Side-chain swaps in a minibinder against an Acidisoma monooxygenase

The target was an antibiotic biosynthesis monooxygenase from Acidisoma.

Target sequence: MISSTTILRAKPGYEGAIREALLDLAEFVQSEETETVDFRILADEQDKAIFTLLGRFTSRAALDLHLNSGVMERFLWGAKSMLDGPMTLSMGEEIFAKPATR

Starting binder sequence: MDLIERLAESGNPKSAEEGIRVGKTKLIWIRLVQGDSGEQLERAVDRFEELIEAQKGNDEKIREMAAKYAVQAYREVKAEIEAENQ

In silico complex, binder last:
Amino acid sequence: MISSTTILRAKPGYEGAIREALLDLAEFVQSEETETVDFRILADEQDKAIFTLLGRFTSRAALDLHLNSGVMERFLWGAKSMLDGPMTLSMGEEIFAKPATR
Amino acid sequence: MDLIERLAESGNPKSAEEGIRVGKTKLIWIRLVQGDSGEQLERAVDRFEELIEAQKGNDEKIREMAAKYAVQAYREVKAEIEAENQ
Repeated sequence: MISSTTILRAKPGYEGAIREALLDLAEFVQSEETETVDFRILADEQDKAIFTLLGRFTSRAALDLHLNSGVMERFLWGAKSMLDGPMTLSMGEEIFAKPATR
Repeated sequence: MDLIERLAESGNPKSAEEGIRVGKTKLIWIRLVQGDSGEQLERAVDRFEELIEAQKGNDEKIREMAAKYAVQAYREVKAEIEAENQ
């Protein structure tokens, strides 16, 4: 199981646009990415401009499909002028995960 | 393996067209993570398209190699910009 973490900050005034674009991405992930086993988008508690994307994938191939999907391409090209500073992208093999009990 | 190399790994695209699209997607990922300028991204896309054009007529090679051409384009343009700024 491989996980990714993406952290980004919207420019002032672009928080709503980024939020909506992220929800469009999430809709595609939910409906089309069968090998993405968990996907979460967090609005930071302290800074409303910061969003964190958390994904869990069955394989490197599944992660690659997610990062290079048509909807991801559209998101990145649309968002590039709305972001404040660079994004963080971290990827790693899971060394522990507490399984969902339900 | 650094982040750029990790992003450059081929996802086994189904066609030359998909390989080209994925290569451009990798360039925007690199730009947004590295904090590079819009000019650097534009030049890297242009360089990538030149590398693809050099392979015109060889769709299987384009399909297989597009991600590597994207990283090559990024690195060449970055080196050019660094030289220009010295």

All structures and binding effects were computational predictions, with no experimental measurement behind them.

The first mutant changed binder Arg6 to Tyr and Asp59 to Pro. Arg6, in helix 1, lay against target Met91 and the like-charged Arg60, while Asp59, in helix 4, made no lasting target contact. Predicted affinity was about the same as for the starting design, which remained the parent (the best design so far). Tyr6 kept both contacts and hydrogen-bonded to target Asp64, and Pro59 stayed off the interface. Removing the apparent charge repulsion brought no evident benefit in this pairing.

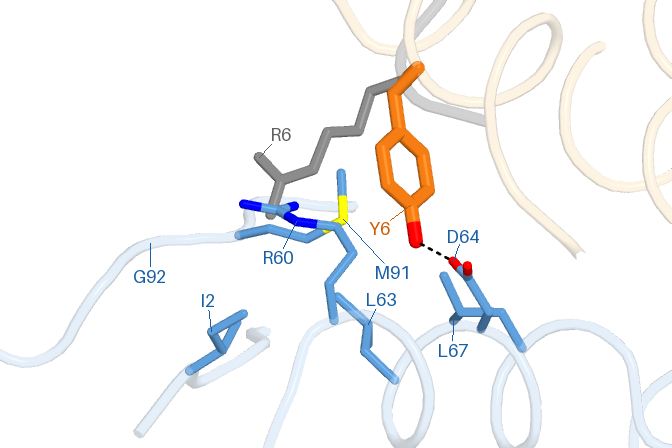
Arg6 to Tyr near target Arg60, Asp64 and Met91, with the old side chain gray, the new one orange and target residues blue. Throughout, dashed lines are the polar contacts of just the one model drawn; a bond that most other predictions lack is treated as absent in the text.

The next swap was Arg31 to Gln in binder helix 2, where the arginine only grazed target Lys80. Computed binding held steady, and the swap was not kept. Gln31 made the same marginal contact, suggesting that the positive charge here mattered little.

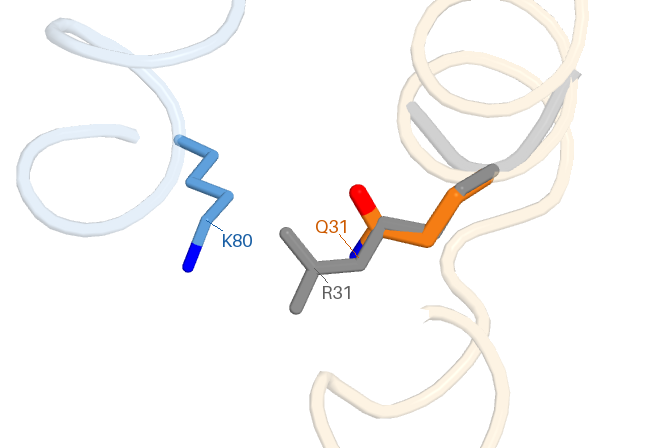
Arg31 to Gln beside target Lys80.

Arg21 to Gln was then combined with Leu32 to Tyr, both in helix 2. Arg21 formed a salt bridge with target Glu73 and a hydrogen bond to the Asn68 backbone. Leu32 rested on target Leu76, Lys80, Leu83 and Met87, and shared a backbone hydrogen bond with Met87. The pair was predicted to diminish binding sharply. Gln21 kept the Asn68 bond but offered Glu73 only a neutral hydrogen bond, while Tyr32 retained the leucine's contacts and added bonds to the Leu76 and Lys80 backbones. The lost charge pair may have contributed, but neither swap was isolated.

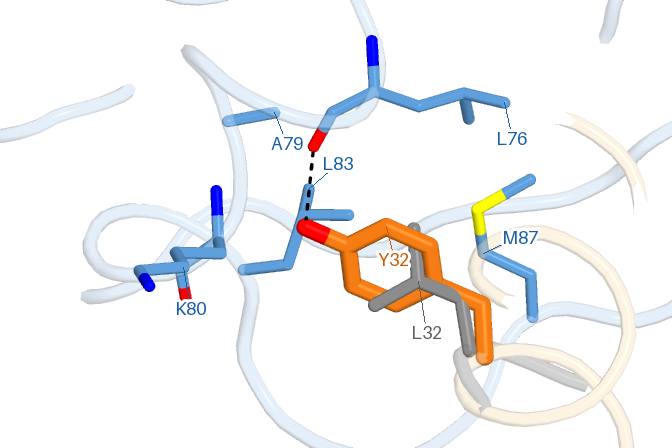
Leu32 to Tyr among target Leu76, Ala79, Lys80, Leu83 and Met87.

Another mutant changed Val22 to Ala at a helix 2 position that leaned on target Asn68. Predicted affinity decreased steeply. Ala22 still reached Asn68, but neighboring binder Arg21 lost its packing and salt bridge with target Glu73. The small side chain may have given too little support to hold this part of the helix in place.

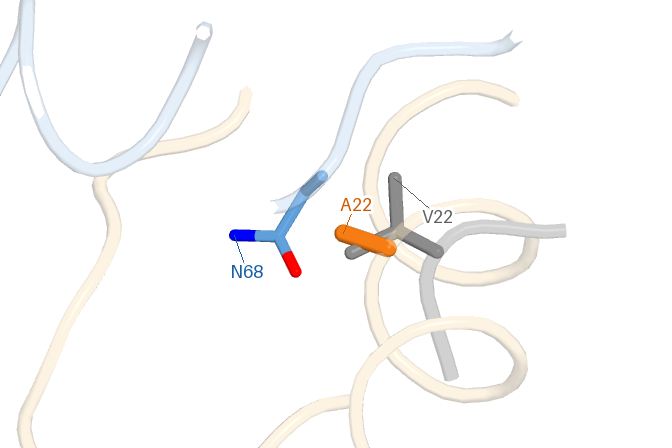
Val22 to Ala next to target Asn68.

Arg21 to Lys was paired with Arg31 to Gln, replacing the arginine that engaged target Asn68 and Glu73 and the one that brushed Lys80. Computed binding went down. Neither new residue held a stable target contact. Because Gln31 had been neutral alone, Lys21 was the likelier cause: it preserved the charge but perhaps lacked the reach and hydrogen-bonding geometry to engage this site.

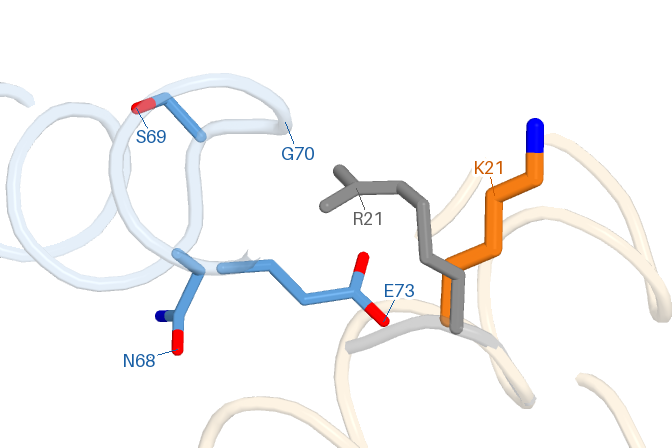
Arg21 to Lys near target Asn68, Ser69, Gly70 and Glu73.

Binder Arg31, at the fringe of target Lys80, was next changed to Met. This swap was expected to enhance affinity, and the mutant became the parent. Met31 itself had no persistent target contact. Elsewhere on the binder, Lys24 took over the salt bridge to target Glu73 from Arg21, and Thr25 settled against Asn68. Since Gln had also removed the charge without benefit, methionine's helix-forming tendency or nonpolar character may have helped indirectly.

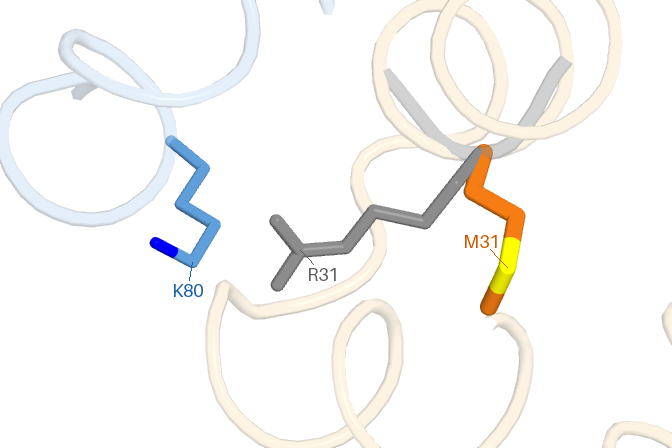
Arg31 to Met beside target Lys80.

On this parent, Arg6 to Tyr was tested alone. The arginine sat against target Met91 and close to the positive charge of Arg60. Predicted affinity hardly moved, and the parent was retained. Tyr6 only skimmed target Asp64, Leu67 and Asn68, so the Met91 contact appeared dispensable in this background.

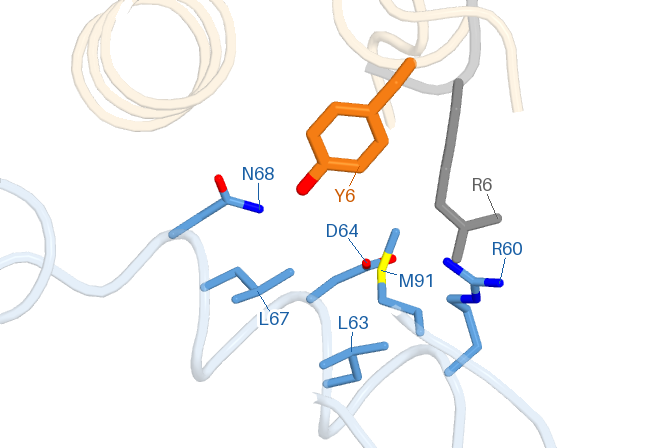
Arg6 to Tyr near target Arg60, Asp64, Leu67, Asn68 and Met91.

Leu32 to Trp enlarged the binder residue seated among target Leu76, Lys80, Leu83 and Met87. It was predicted to diminish binding severely. Trp32 kept those contacts, reached Ala79 and hydrogen-bonded to the Leu76 backbone. Farther along the helix, binder Lys24 ceded target Glu73 to Arg21, and binder Lys26 left target Asn68. The indole may have been too bulky for the site, displacing the helix despite its added local contacts.

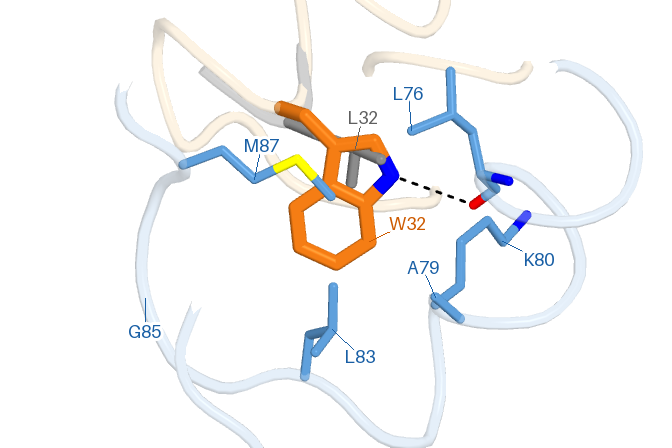
Leu32 to Trp among target Leu76, Ala79, Lys80, Leu83 and Met87.

The following mutant carried Trp29 to Val and Gly35 to Tyr. Trp29, in helix 2, filled a largely hydrophobic site formed by target Thr6, Leu67, Met72, Leu76, Met87 and Leu89, and hydrogen-bonded to the Leu67 backbone. Gly35, in the loop after that helix, lay at the edge of target Pro86. Computed binding went down a long way. Val29 reached only Met87, and Tyr35 remained peripheral. Emptying the tryptophan site was the most plausible cause, although a contribution from Tyr35 could not be excluded.

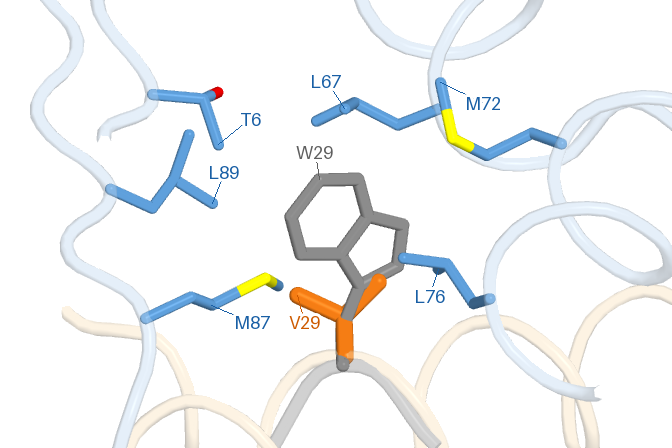
Trp29 to Val facing target Thr6, Leu67, Met72, Leu76, Met87 and Leu89.

Arg21 to His and Val22 to His were introduced together. In this parent, Arg21 made only glancing contact with target Asn68, Gly70 and Glu73, while Val22 rested on Asn68. The pair was expected to leave affinity essentially unchanged and was not adopted. His21 hydrogen-bonded to Glu73 and the Asn68 backbone, and His22 maintained contact with Asn68. Arginine was thus replaceable in this combination, perhaps because binder Lys24 already supplied a positive partner for Glu73.

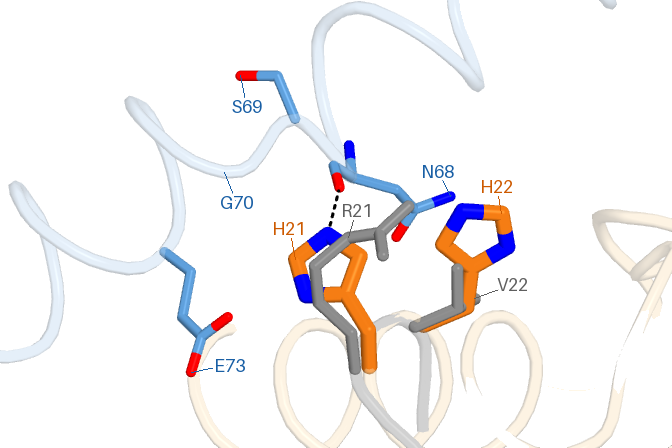
Arg21 to His and Val22 to His near target Asn68, Ser69, Gly70 and Glu73.

Glu42 to Arg reversed a charge in binder helix 3. The glutamate lay against target Trp77 and Lys80 and formed a salt bridge with the latter. Predicted affinity decreased. Arg42 lost these contacts and placed a positive charge near Lys80. Exchanging attraction for repulsion probably explained the decline, which a new salt bridge from binder Glu9 to target Arg60 did not offset.

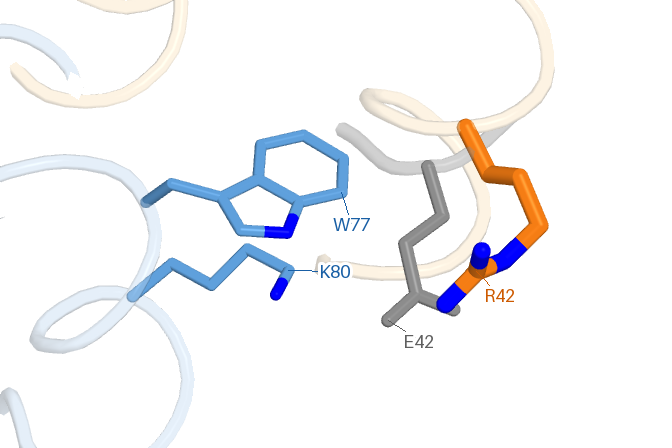
Glu42 to Arg beside target Trp77 and Lys80.

Leu32 to Tyr was then combined with Gly35 to Met. Leu32 occupied the patch of target Leu76, Lys80, Leu83 and Met87, and Gly35 just reached Pro86. Together the swaps were predicted to boost binding, and both joined Met31 in the new parent. Tyr32 hydrogen-bonded to the Leu76 and Lys80 backbones while keeping its hold on Leu76, Leu83 and Met87. Met35 stayed marginal to Pro86. Salt bridges appeared from binder Glu9 to target Arg60 and from binder Arg21 to target Glu73, which also gained a hydrogen bond from binder Thr25. The gain could not be assigned to either swap from this mutant alone.

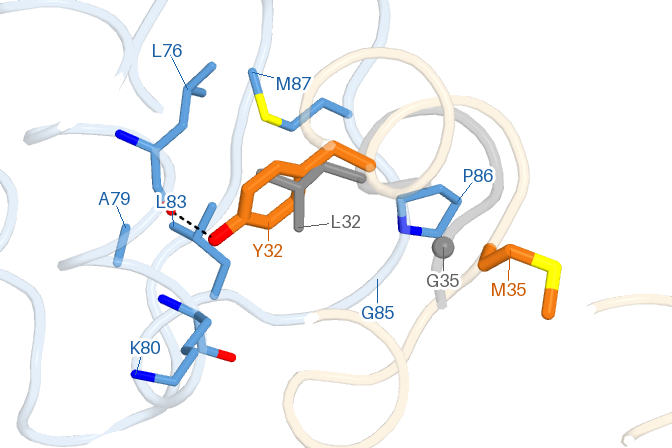
Leu32 to Tyr and Gly35 to Met near target Leu76, Lys80, Leu83, Pro86 and Met87.

The next mutant changed Arg21 to Tyr and Ile28 to Val. Arg21 again bridged the target's Asn68 backbone and Glu73, and Ile28, also in helix 2, contacted target Leu76. The combination was expected to reduce affinity greatly. Tyr21 hydrogen-bonded to the backbone of Asn68, Ser69 and Gly70, and Val28 touched Leu76 and Trp77. However, target Glu73 lost its salt bridges to binder positions 21 and 24 and its bond to Thr25. Disruption of this polar cluster was a plausible cause, though the shorter Val28 may have shared responsibility.

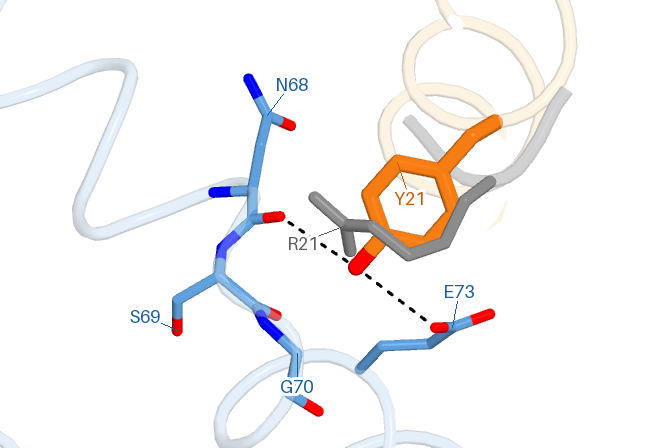
Arg21 to Tyr near target Asn68, Ser69, Gly70 and Glu73.

Tyr32 to Leu restored the original residue while retaining Met35. The tyrosine had bonded to the target backbone at Leu76 and Lys80 and rested on Leu76, Leu83 and Met87. Computed binding stayed about level, so the parent kept Tyr32. Leu32 covered the same hydrophobic patch without the extra hydrogen bonds, implying that they added little. This pointed to Met35 as the source of the earlier gain, although its slight target contact did not explain how.

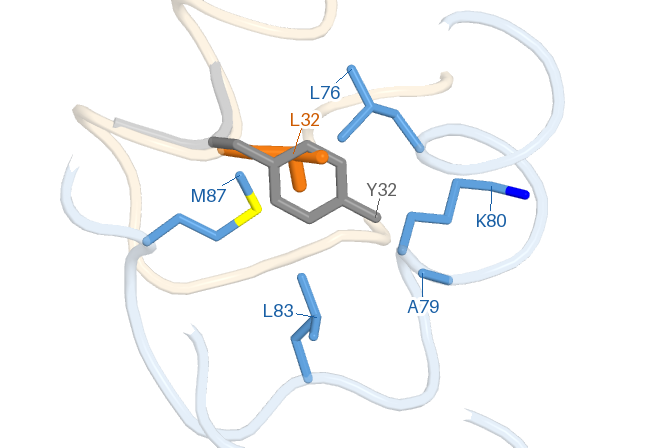
Tyr32 to Leu among target Leu76, Ala79, Lys80, Leu83 and Met87.

Arg6 to Tyr was also tested with Tyr32 to Leu. In this parent, Arg6 formed a salt bridge with target Asp64 besides touching Arg60 and Met91, and Tyr32 held the Leu76, Leu83 and Met87 patch. This mutant was predicted to diminish binding. Tyr6 kept Met91 and hydrogen-bonded to Asp64, and Leu32 packed as before, but the salt bridges from binder Glu9 and Arg21 disappeared. With Leu32 neutral alone, Tyr6 was the likelier cause. It may have become costly only once Arg6 had a salt bridge to lose.

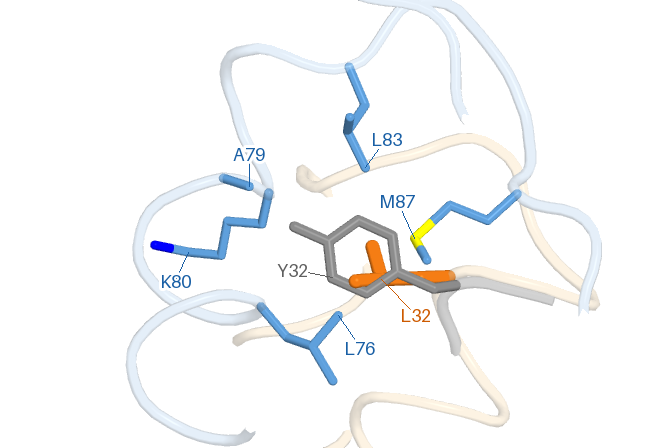
Tyr32 to Leu, one of the paired swaps, near target Leu76, Lys80, Leu83 and Met87.

A further mutant combined Ser37 to Leu, in the loop after helix 2, with Ala67 to Phe, in helix 4. Neither binder residue had a sustained target contact. Predicted affinity decreased markedly. The new side chains also stayed clear of the target, yet binder Arg6 lost its contacts with target Arg60, Asp64 and Met91. Direct contacts did not account for this; the larger hydrophobic residues may have disturbed the binder's fold.

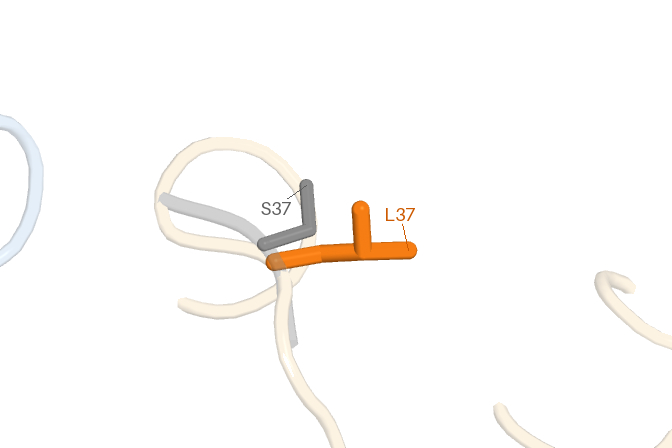
Ser37 to Leu, with no target residue near enough to be drawn.

The best design overall carried Arg31 to Met, Leu32 to Tyr and Gly35 to Met. Its predicted affinity was far above that of the starting design, and its interface was modelled with confidence.

Final binder sequence: MDLIERLAESGNPKSAEEGIRVGKTKLIWIMYVQMDSGEQLERAVDRFEELIEAQKGNDEKIREMAAKYAVQAYREVKAEIEAENQ

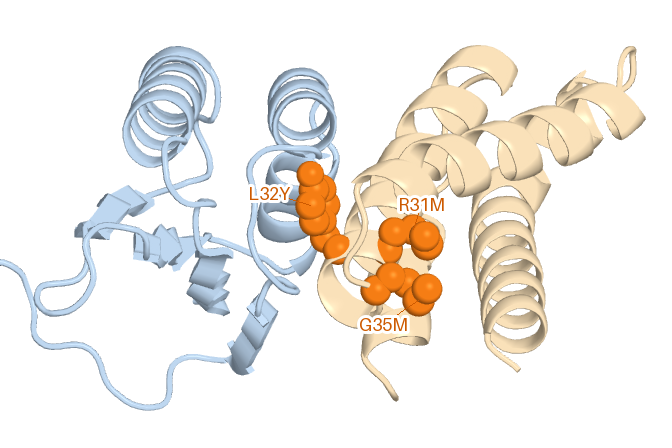
The final complex, with the target pale blue, the binder pale orange and side chains that differ from the start shown as orange spheres.

The predictions favored a binder whose helix 2 supplied a hydrophobic center. Binder Trp29 filled the site around target Leu67, Met72, Leu76, Met87 and Leu89, with Ile28 alongside and either Leu or Tyr at position 32. Around this center they favored complementary charges: binder Arg21 and Lys24 at target Glu73, Glu42 at target Lys80 beside Trp77, and, in the final design, Arg6 at target Asp64 and Glu9 at target Arg60. Position 22 suited a side chain larger than alanine against target Asn68, and methionine was favored at the peripheral positions 31 and 35, apparently for indirect reasons.

The predictions argued against Trp at binder position 32, Ala at 22 and a positive charge at 42. On the weaker evidence of paired swaps, they also disfavored a small residue at 29, Gln, Lys or Tyr at 21, and added hydrophobic bulk at 37 and 67 together. Extra hydrogen bonds alone were no reliable guide to higher predicted affinity.